Target, a putative bacterial sensory transduction regulator from Corynebacterium: MNLERLKKILEAEDTDHVTHGPDTLKLPAETASLFITIDHESKLLRFKSQWTWIGLKPKKKAKLRRRVHTLNYDGWLSGCFTDVTRPDEISVYTTYDWPIDIEFTDEQISDMLLYVFQCCLEIQQTLEKKFPNYIREQS

Starting 66-residue minibinder: NQRRRVRIIMIKILKKIVEKIEKSGKPPTPEEKRIIKLYKKVLKDDYSLKDKRFALKFFKDYMILN

Structure prediction before any mutation:
């Protein structure tokens, strides 16, 4: 597994991507980009996205936490968490770690990428519909 | 526009599953029949969150983990 192999698979799938470091690709999305990192030490393909709300009222913040908890509990999508870094902020993270300690075919990797990306987009769409005032991550 | 992108990718996922089912040459199982029906619903933009969850779990189990 290496970054050039991932890029070729994404190109074959007509999926936009940008190199974001020696082992990291960025897949643009409207709410938050998906970051894909090859962790050679842990033998993981790590998927992460993050976006933040500022100034949500306490009642809305509680609703967001409950909705994220439900998404995680149901196992519907990849790991989805809230984090309160500052008193006036709440962030949602999506994370997924895919073991790469065995070899996969390009088709298997393509299906894995398609699956995780779709899951992330579904989470974004679900939360965006209920909580529209968020800061888009653009980098 | 995010809604449209989510639908396009779901169609791609379901198409991959349906094509594999058809290549098997065997009568579809009850779960496979549900996927084929769901593909038709997604093409008409008529599907639920429960349908999305089923499709993604089926895709992971059927296409990736097997």

All structures and binding outcomes here are predictions from modeled complexes, not measurements.

According to the prediction, the Q2N/M63L variant binds worse than the starting design, which remains the current lead. Binder Q2, on helix 1, hydrogen-bonds to target E30 and Q124; the shorter asparagine makes neither bond and rests against Q124 and Q125. Binder K12 also loses its salt bridge to target E13. Position 63 only grazes target D111 with either side chain, so Q2N is the likelier cause.

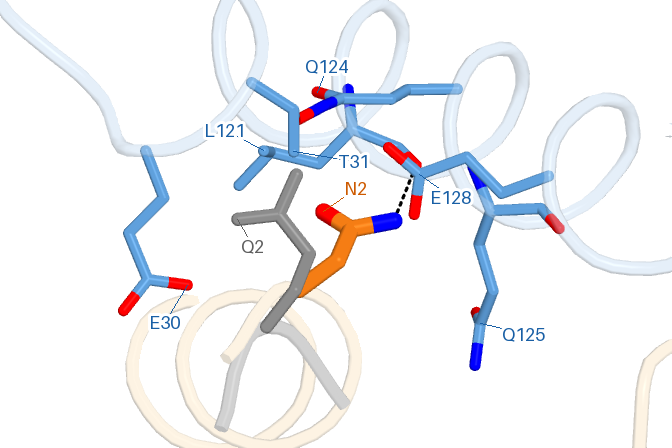
Q2N near target E30, Q124 and Q125, with the old side chain gray, the new one orange and target residues blue. These views use one predicted model apiece and draw its polar contacts as dashes; the discussion ignores those that don't recur across predictions.

In the K52S/L65M variant, predicted recognition of the target improves over the current lead. On binder helix 3, K52 forms a salt bridge with target E122 and a hydrogen bond with Q125, whereas serine simply hydrogen-bonds to E122. M65 gives up the leucine's contact with target W98. A smaller residue at 52 may let the helix settle more comfortably, but the contacts alone do not explain the gain. Both mutations are carried forward.

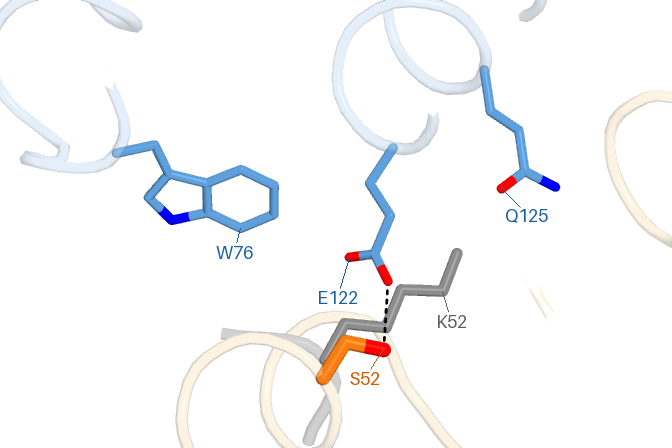
K52S with target W76, E122 and Q125.

N1S/E31D/L49Q on the binder leaves predicted binding about level with the current lead, and the mutations are not kept. Binder positions 1 and 31 have no lasting contact with the target before or after. Position 49, on helix 3, trades nonpolar contact with target W76 for a hydrogen bond to T126, apparently an even exchange.

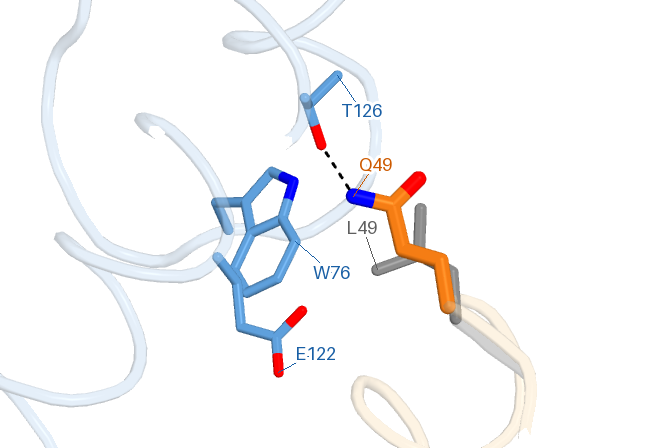
L49Q with target W76, E122 and T126.

With N1S/R5E/V6S/L49Q in place, the binder is predicted to outbind the current lead, and all four mutations are retained. On helix 1, V6 lies against target L121 and E122, while serine offers its hydroxyl to target Q118 and Q125. Binder Q49 hydrogen-bonds to target E122 and T126, and S1 and E5 touch the target only lightly. Polar side chains plausibly suit this glutamine- and glutamate-rich target helix. Since N1S and L49Q make little difference alongside E31D, the gain may come from R5E or V6S, though neither is isolated.

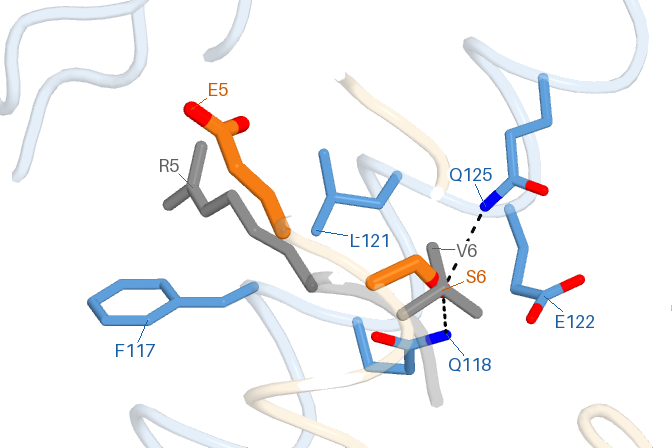
V6S and R5E with target Q118, L121, E122 and Q125.

The R53K/K57A variant is predicted to bind much like the current lead, which stays in place. Binder R53 contacts target W76 and hydrogen-bonds to T126; lysine keeps the tryptophan contact and bonds to the backbone of target D74 instead. Either long, basic side chain seems to serve here. Binder K57 only brushes W76, so alanine removes little.

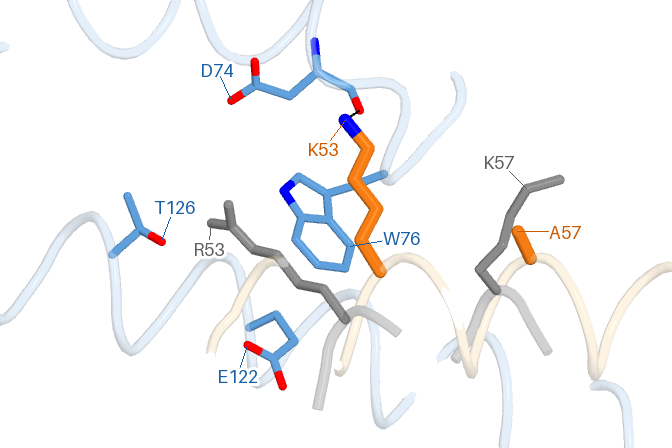
R53K and K57A with target D74, W76 and T126.

In the R3Q/K12R/F59L variant, modeled recognition is far poorer than in the current lead, and the set is dropped. Binder R12 keeps the lysine's contacts with target L114 and the E13 backbone, L59 still meets target D111 and Y115, and Q3 is peripheral. Elsewhere some contacts form, but the hydrogen bonds from binder S6 to target Q125 and from binder R53 to target T126 disappear. Leucine may cover Y115 less well than an aromatic ring does, although the contacts do not clearly account for so large a loss.

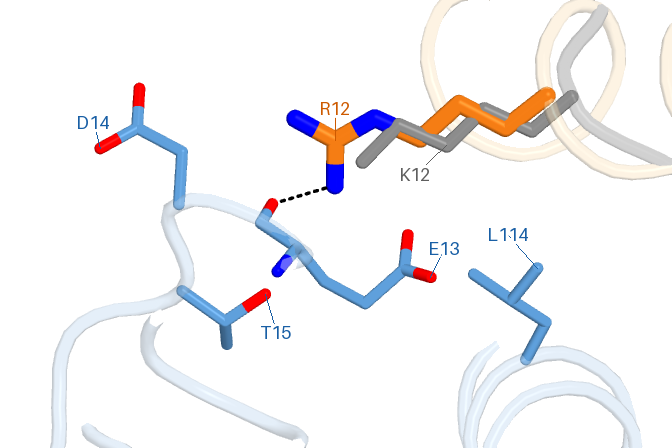
K12R with target E13, D14, T15 and L114.

K16R/L56Y/F59I on the binder sends predicted binding far below the current lead and is discarded. No reliable complex emerges, so only the old contacts can be read. Binder L56 sits among target W76, Y115, Q118, C119 and E122, where a tyrosine may be too bulky. Binder K16 pairs with target D111, and binder F59 lies against D111 and Y115, so any of the three mutations could contribute.

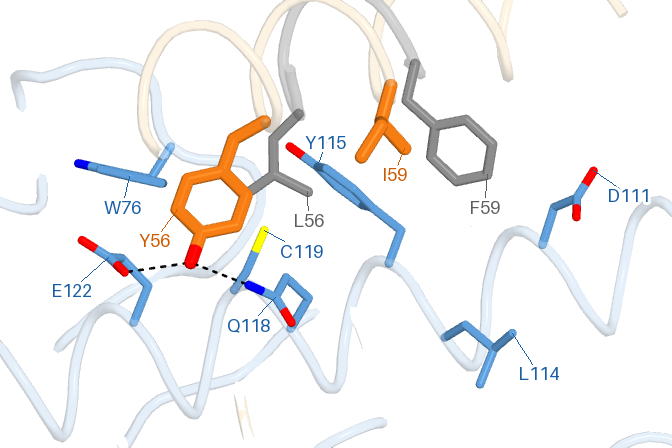
L56Y and F59I with target W76, D111, Y115, Q118 and C119.

With Q2L/E19K/D61P in place, the binder is expected to outbind the current lead, and this variant replaces it. L2 gives up the glutamine's hydrogen bond to target E128 but lies across Q124, Q125 and E128, while its backbone bonds to target E30. Leucine plausibly suits the aliphatic stems of these polar residues. Binder K12 also gains a bond to the backbone of target D14. K19 and P61 make no persistent target contact, though indirect effects, such as proline reshaping helix 3, remain possible.

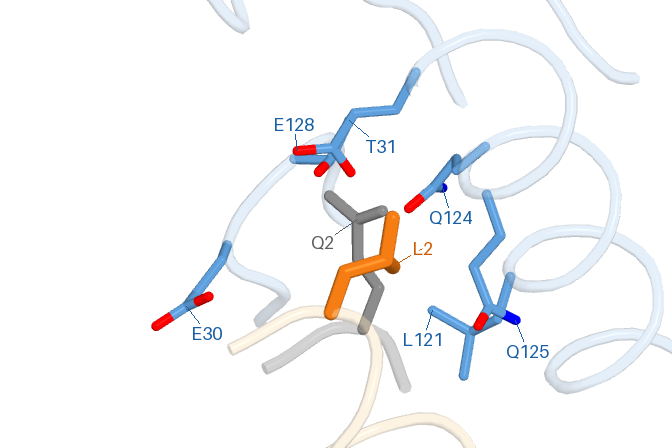
Q2L with target E30, Q124, Q125 and E128.

According to the prediction, the L2H/S6I/Q49L/M65L variant binds far worse than the current lead, which stands. Binder H2 adds hydrogen bonds to target T31 and E128, and position 65 stays out of the interface. However, I6 and L49 offer only nonpolar contact where serine bonds to target Q118 and Q125 and glutamine to E122 and T126. Covering polar target groups without replacing their partners probably costs more than the histidine supplies.

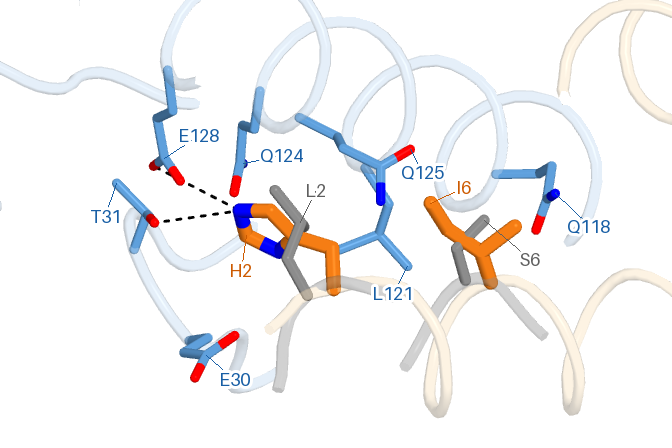
L2H and S6I with target T31, Q118, Q125 and E128.

In the K16N/K60A variant, computed recognition is much poorer than in the current lead, and neither mutation is kept. Binder K16, on helix 1, forms salt bridges with target E13 and D111 and leans on L114; the short, neutral asparagine holds none of these. Alanine at 60 retains only a trace of the lysine's contact with target Y115. The lost charge pairing is a likely cause, even though binder K12 picks up a salt bridge to E13.

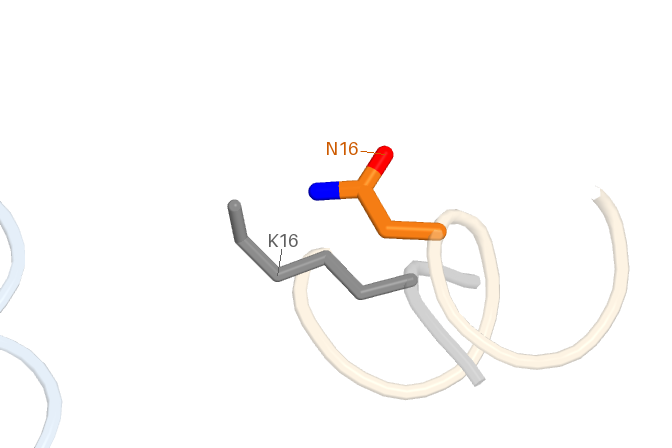
K16N, with the old binder laid onto the new pose and no target residue near enough to be drawn.

E5G/S6K/K57R on the binder lowers predicted binding relative to the current lead and is not adopted. Glycine removes the contacts of binder E5 with target loop residues A29 and E30, and the backbone bond from binder L2 to E30 also goes. K6 gains a salt bridge with target E122, while R57 finds no steady partner. A looser hold on the loop, or glycine's tendency to destabilize a helix, may outweigh the new ion pair.

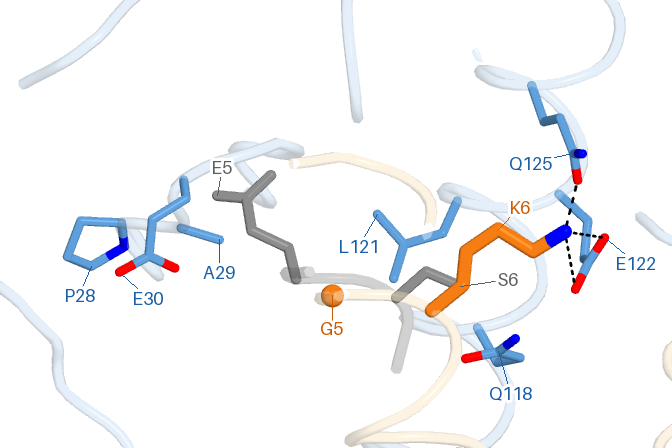
S6K and E5G with target A29, E30, E122 and Q125.

With S1D/I13V/M63F in place, the binder is predicted to underperform the current lead by a wide margin, so the lead is unchanged. D1 preserves the backbone bond to target E30, and F63 still contacts target D111. Binder I13, on helix 1, spans target L114 and Q118, whereas the shorter valine reaches only L114. This suggests an underfilled interface center, although the added charge at 1 or bulk at 63 could also matter.

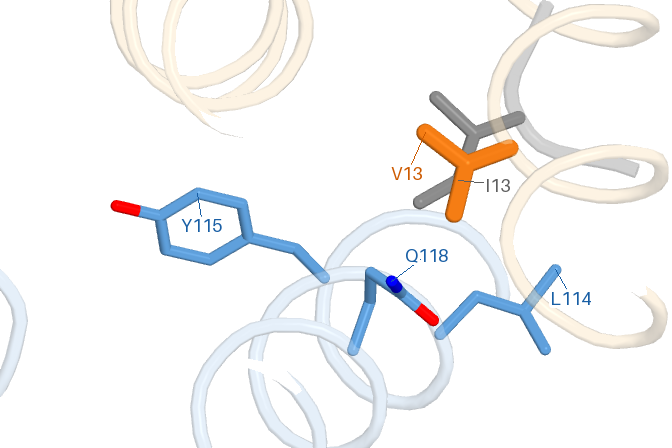
I13V with target L114, Y115 and Q118.

The S1A/I13M/K57S variant is modeled to bind far worse than the current lead and is set aside. M13 touches target L114 and Q118 just as isoleucine does, and position 57 remains uninvolved. The backbone bonds from binder positions 1 and 2 to target E30 are lost. That may be responsible, or flexible methionine may fit less snugly than isoleucine; the contacts do not distinguish the two.

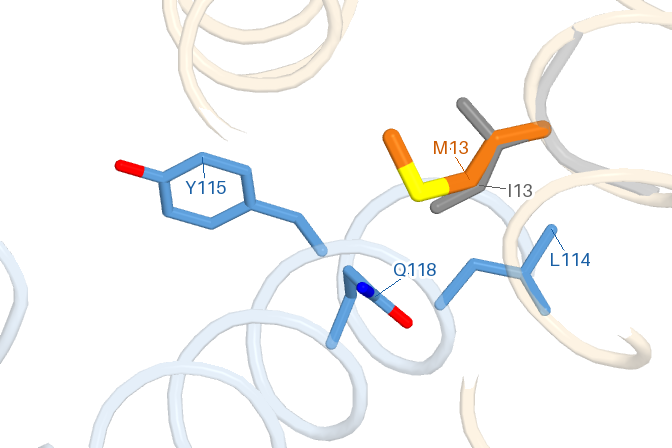
I13M with target L114, Y115 and Q118.

In the E5S/M10A/R53V/L56E variant, predicted recognition falls far short of the current lead, which is retained. The variant cannot be placed on the target with confidence. The mutations shorten binder side chains that meet the target at A29 and E30 (position 5), Q118 (position 10), and W76, E122 and T126 (position 53). L56E also puts a carboxylate where leucine nestles among target W76, Y115 and C119. Burying that charge is probably costly, but its share cannot be separated.

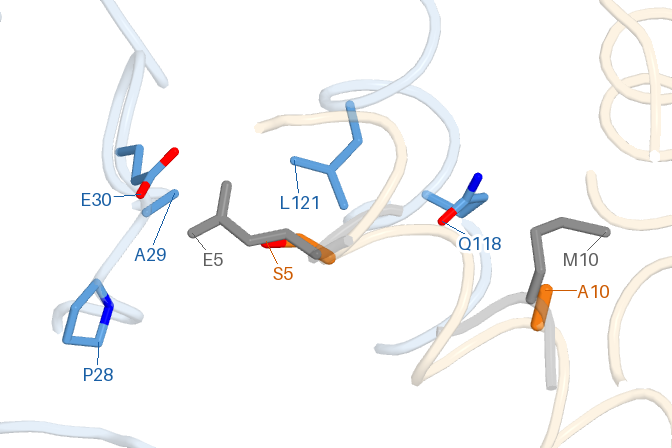
E5S and M10A near target A29, E30 and Q118, with the variant laid onto the earlier design's pose.

Q49N/S52A/K57N/K60I on the binder leaves computed binding roughly flat against the current lead, and the set is not carried forward. N49 and A52 forfeit hydrogen bonds to target E122, position 49 also loses T126, and N57 has no lasting contact. Binder I60 meets target D111 as well as Y115. Either this packing offsets the losses, or those hydrogen bonds contribute little. The tolerance for replacing K60 also points toward K16N as the main liability in K16N/K60A, though isoleucine preserves packing that alanine does not.

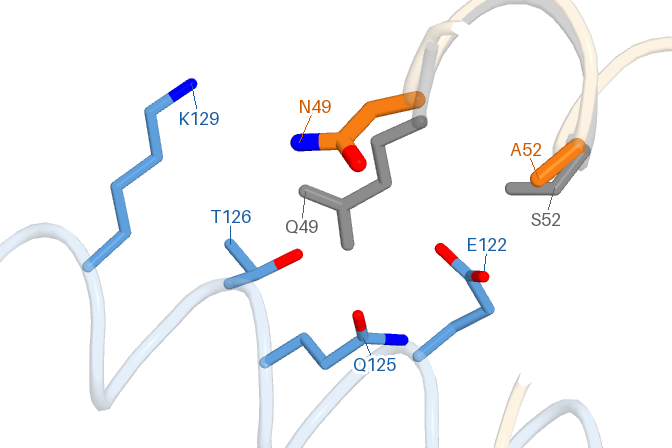
Q49N and S52A with target E122, T126 and K129.

With S6I/I9V/Q49L/S52K in place, the binder is expected to fall far behind the current lead, and the variant is rejected. No dependable pose is available to explain this. The mutations remove polar groups at binder positions 6 and 49, shorten I9 where it meets target F117 and Q118, and restore the long lysine beside target E122. S6I and Q49L also occur together in L2H/S6I/Q49L/M65L, which casts suspicion on that pair without isolating it.

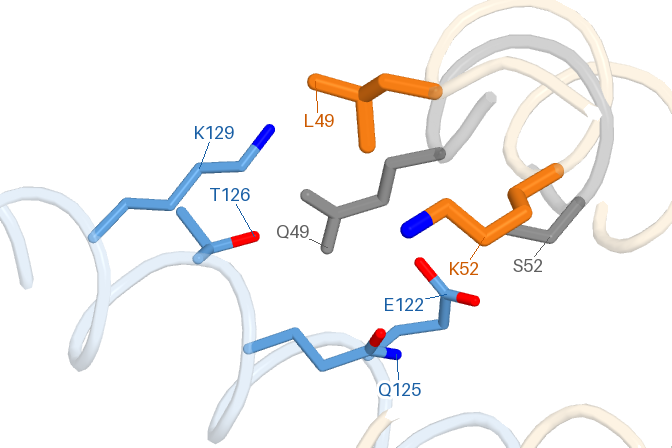
Q49L and S52K near target E122, Q125 and T126, with the variant laid onto the earlier design's pose.

The best design overall is N1S/Q2L/R5E/V6S/E19K/L49Q/K52S/D61P/L65M, which has a confidently modeled interface and is predicted to bind far better than the start: SLRRESRIIMIKILKKIVKKIEKSGKPPTPEEKRIIKLYKKVLKDDYSQKDSRFALKFFKPYMIMN

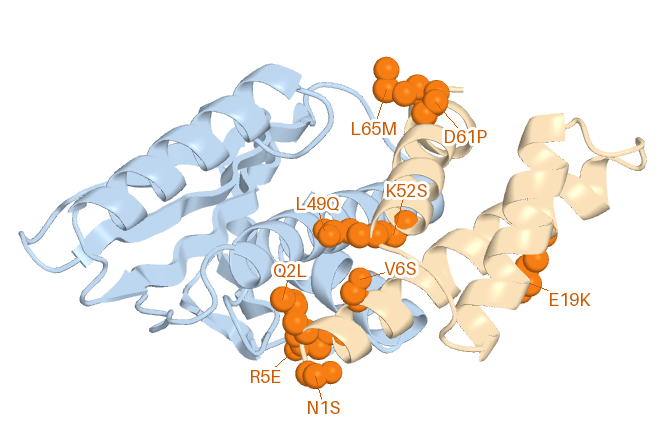
The whole final complex, with the target pale blue, the binder pale orange and side chains that differ from the start as orange spheres.

The predictions favor a binder whose helices 1 and 3 present a closely fitted nonpolar center. Binder I9, M10 and I13 cover target L114, F117 and Q118, while binder L56, F59 and I64 gather around target Y115, with L56 also reaching W76 and C119. Beside this center they favor lysine at 16, facing target E13 and D111, and lysine at 12, bonding to the target backbone. Toward the other end, the favored combination is leucine at 2, a small polar serine at 6, a small residue at 52 and a long basic residue at 53, with the binder's N-terminal backbone bonded to target E30. Binder positions 49, 57 and 60 appear more permissive.

The predictions disfavor variants that reshape I13 or F59, put bulk or charge at 56, shorten K16, place glycine at 5, or introduce isoleucine or lysine at 6. Because every variant combines mutations, each of these preferences is an inference.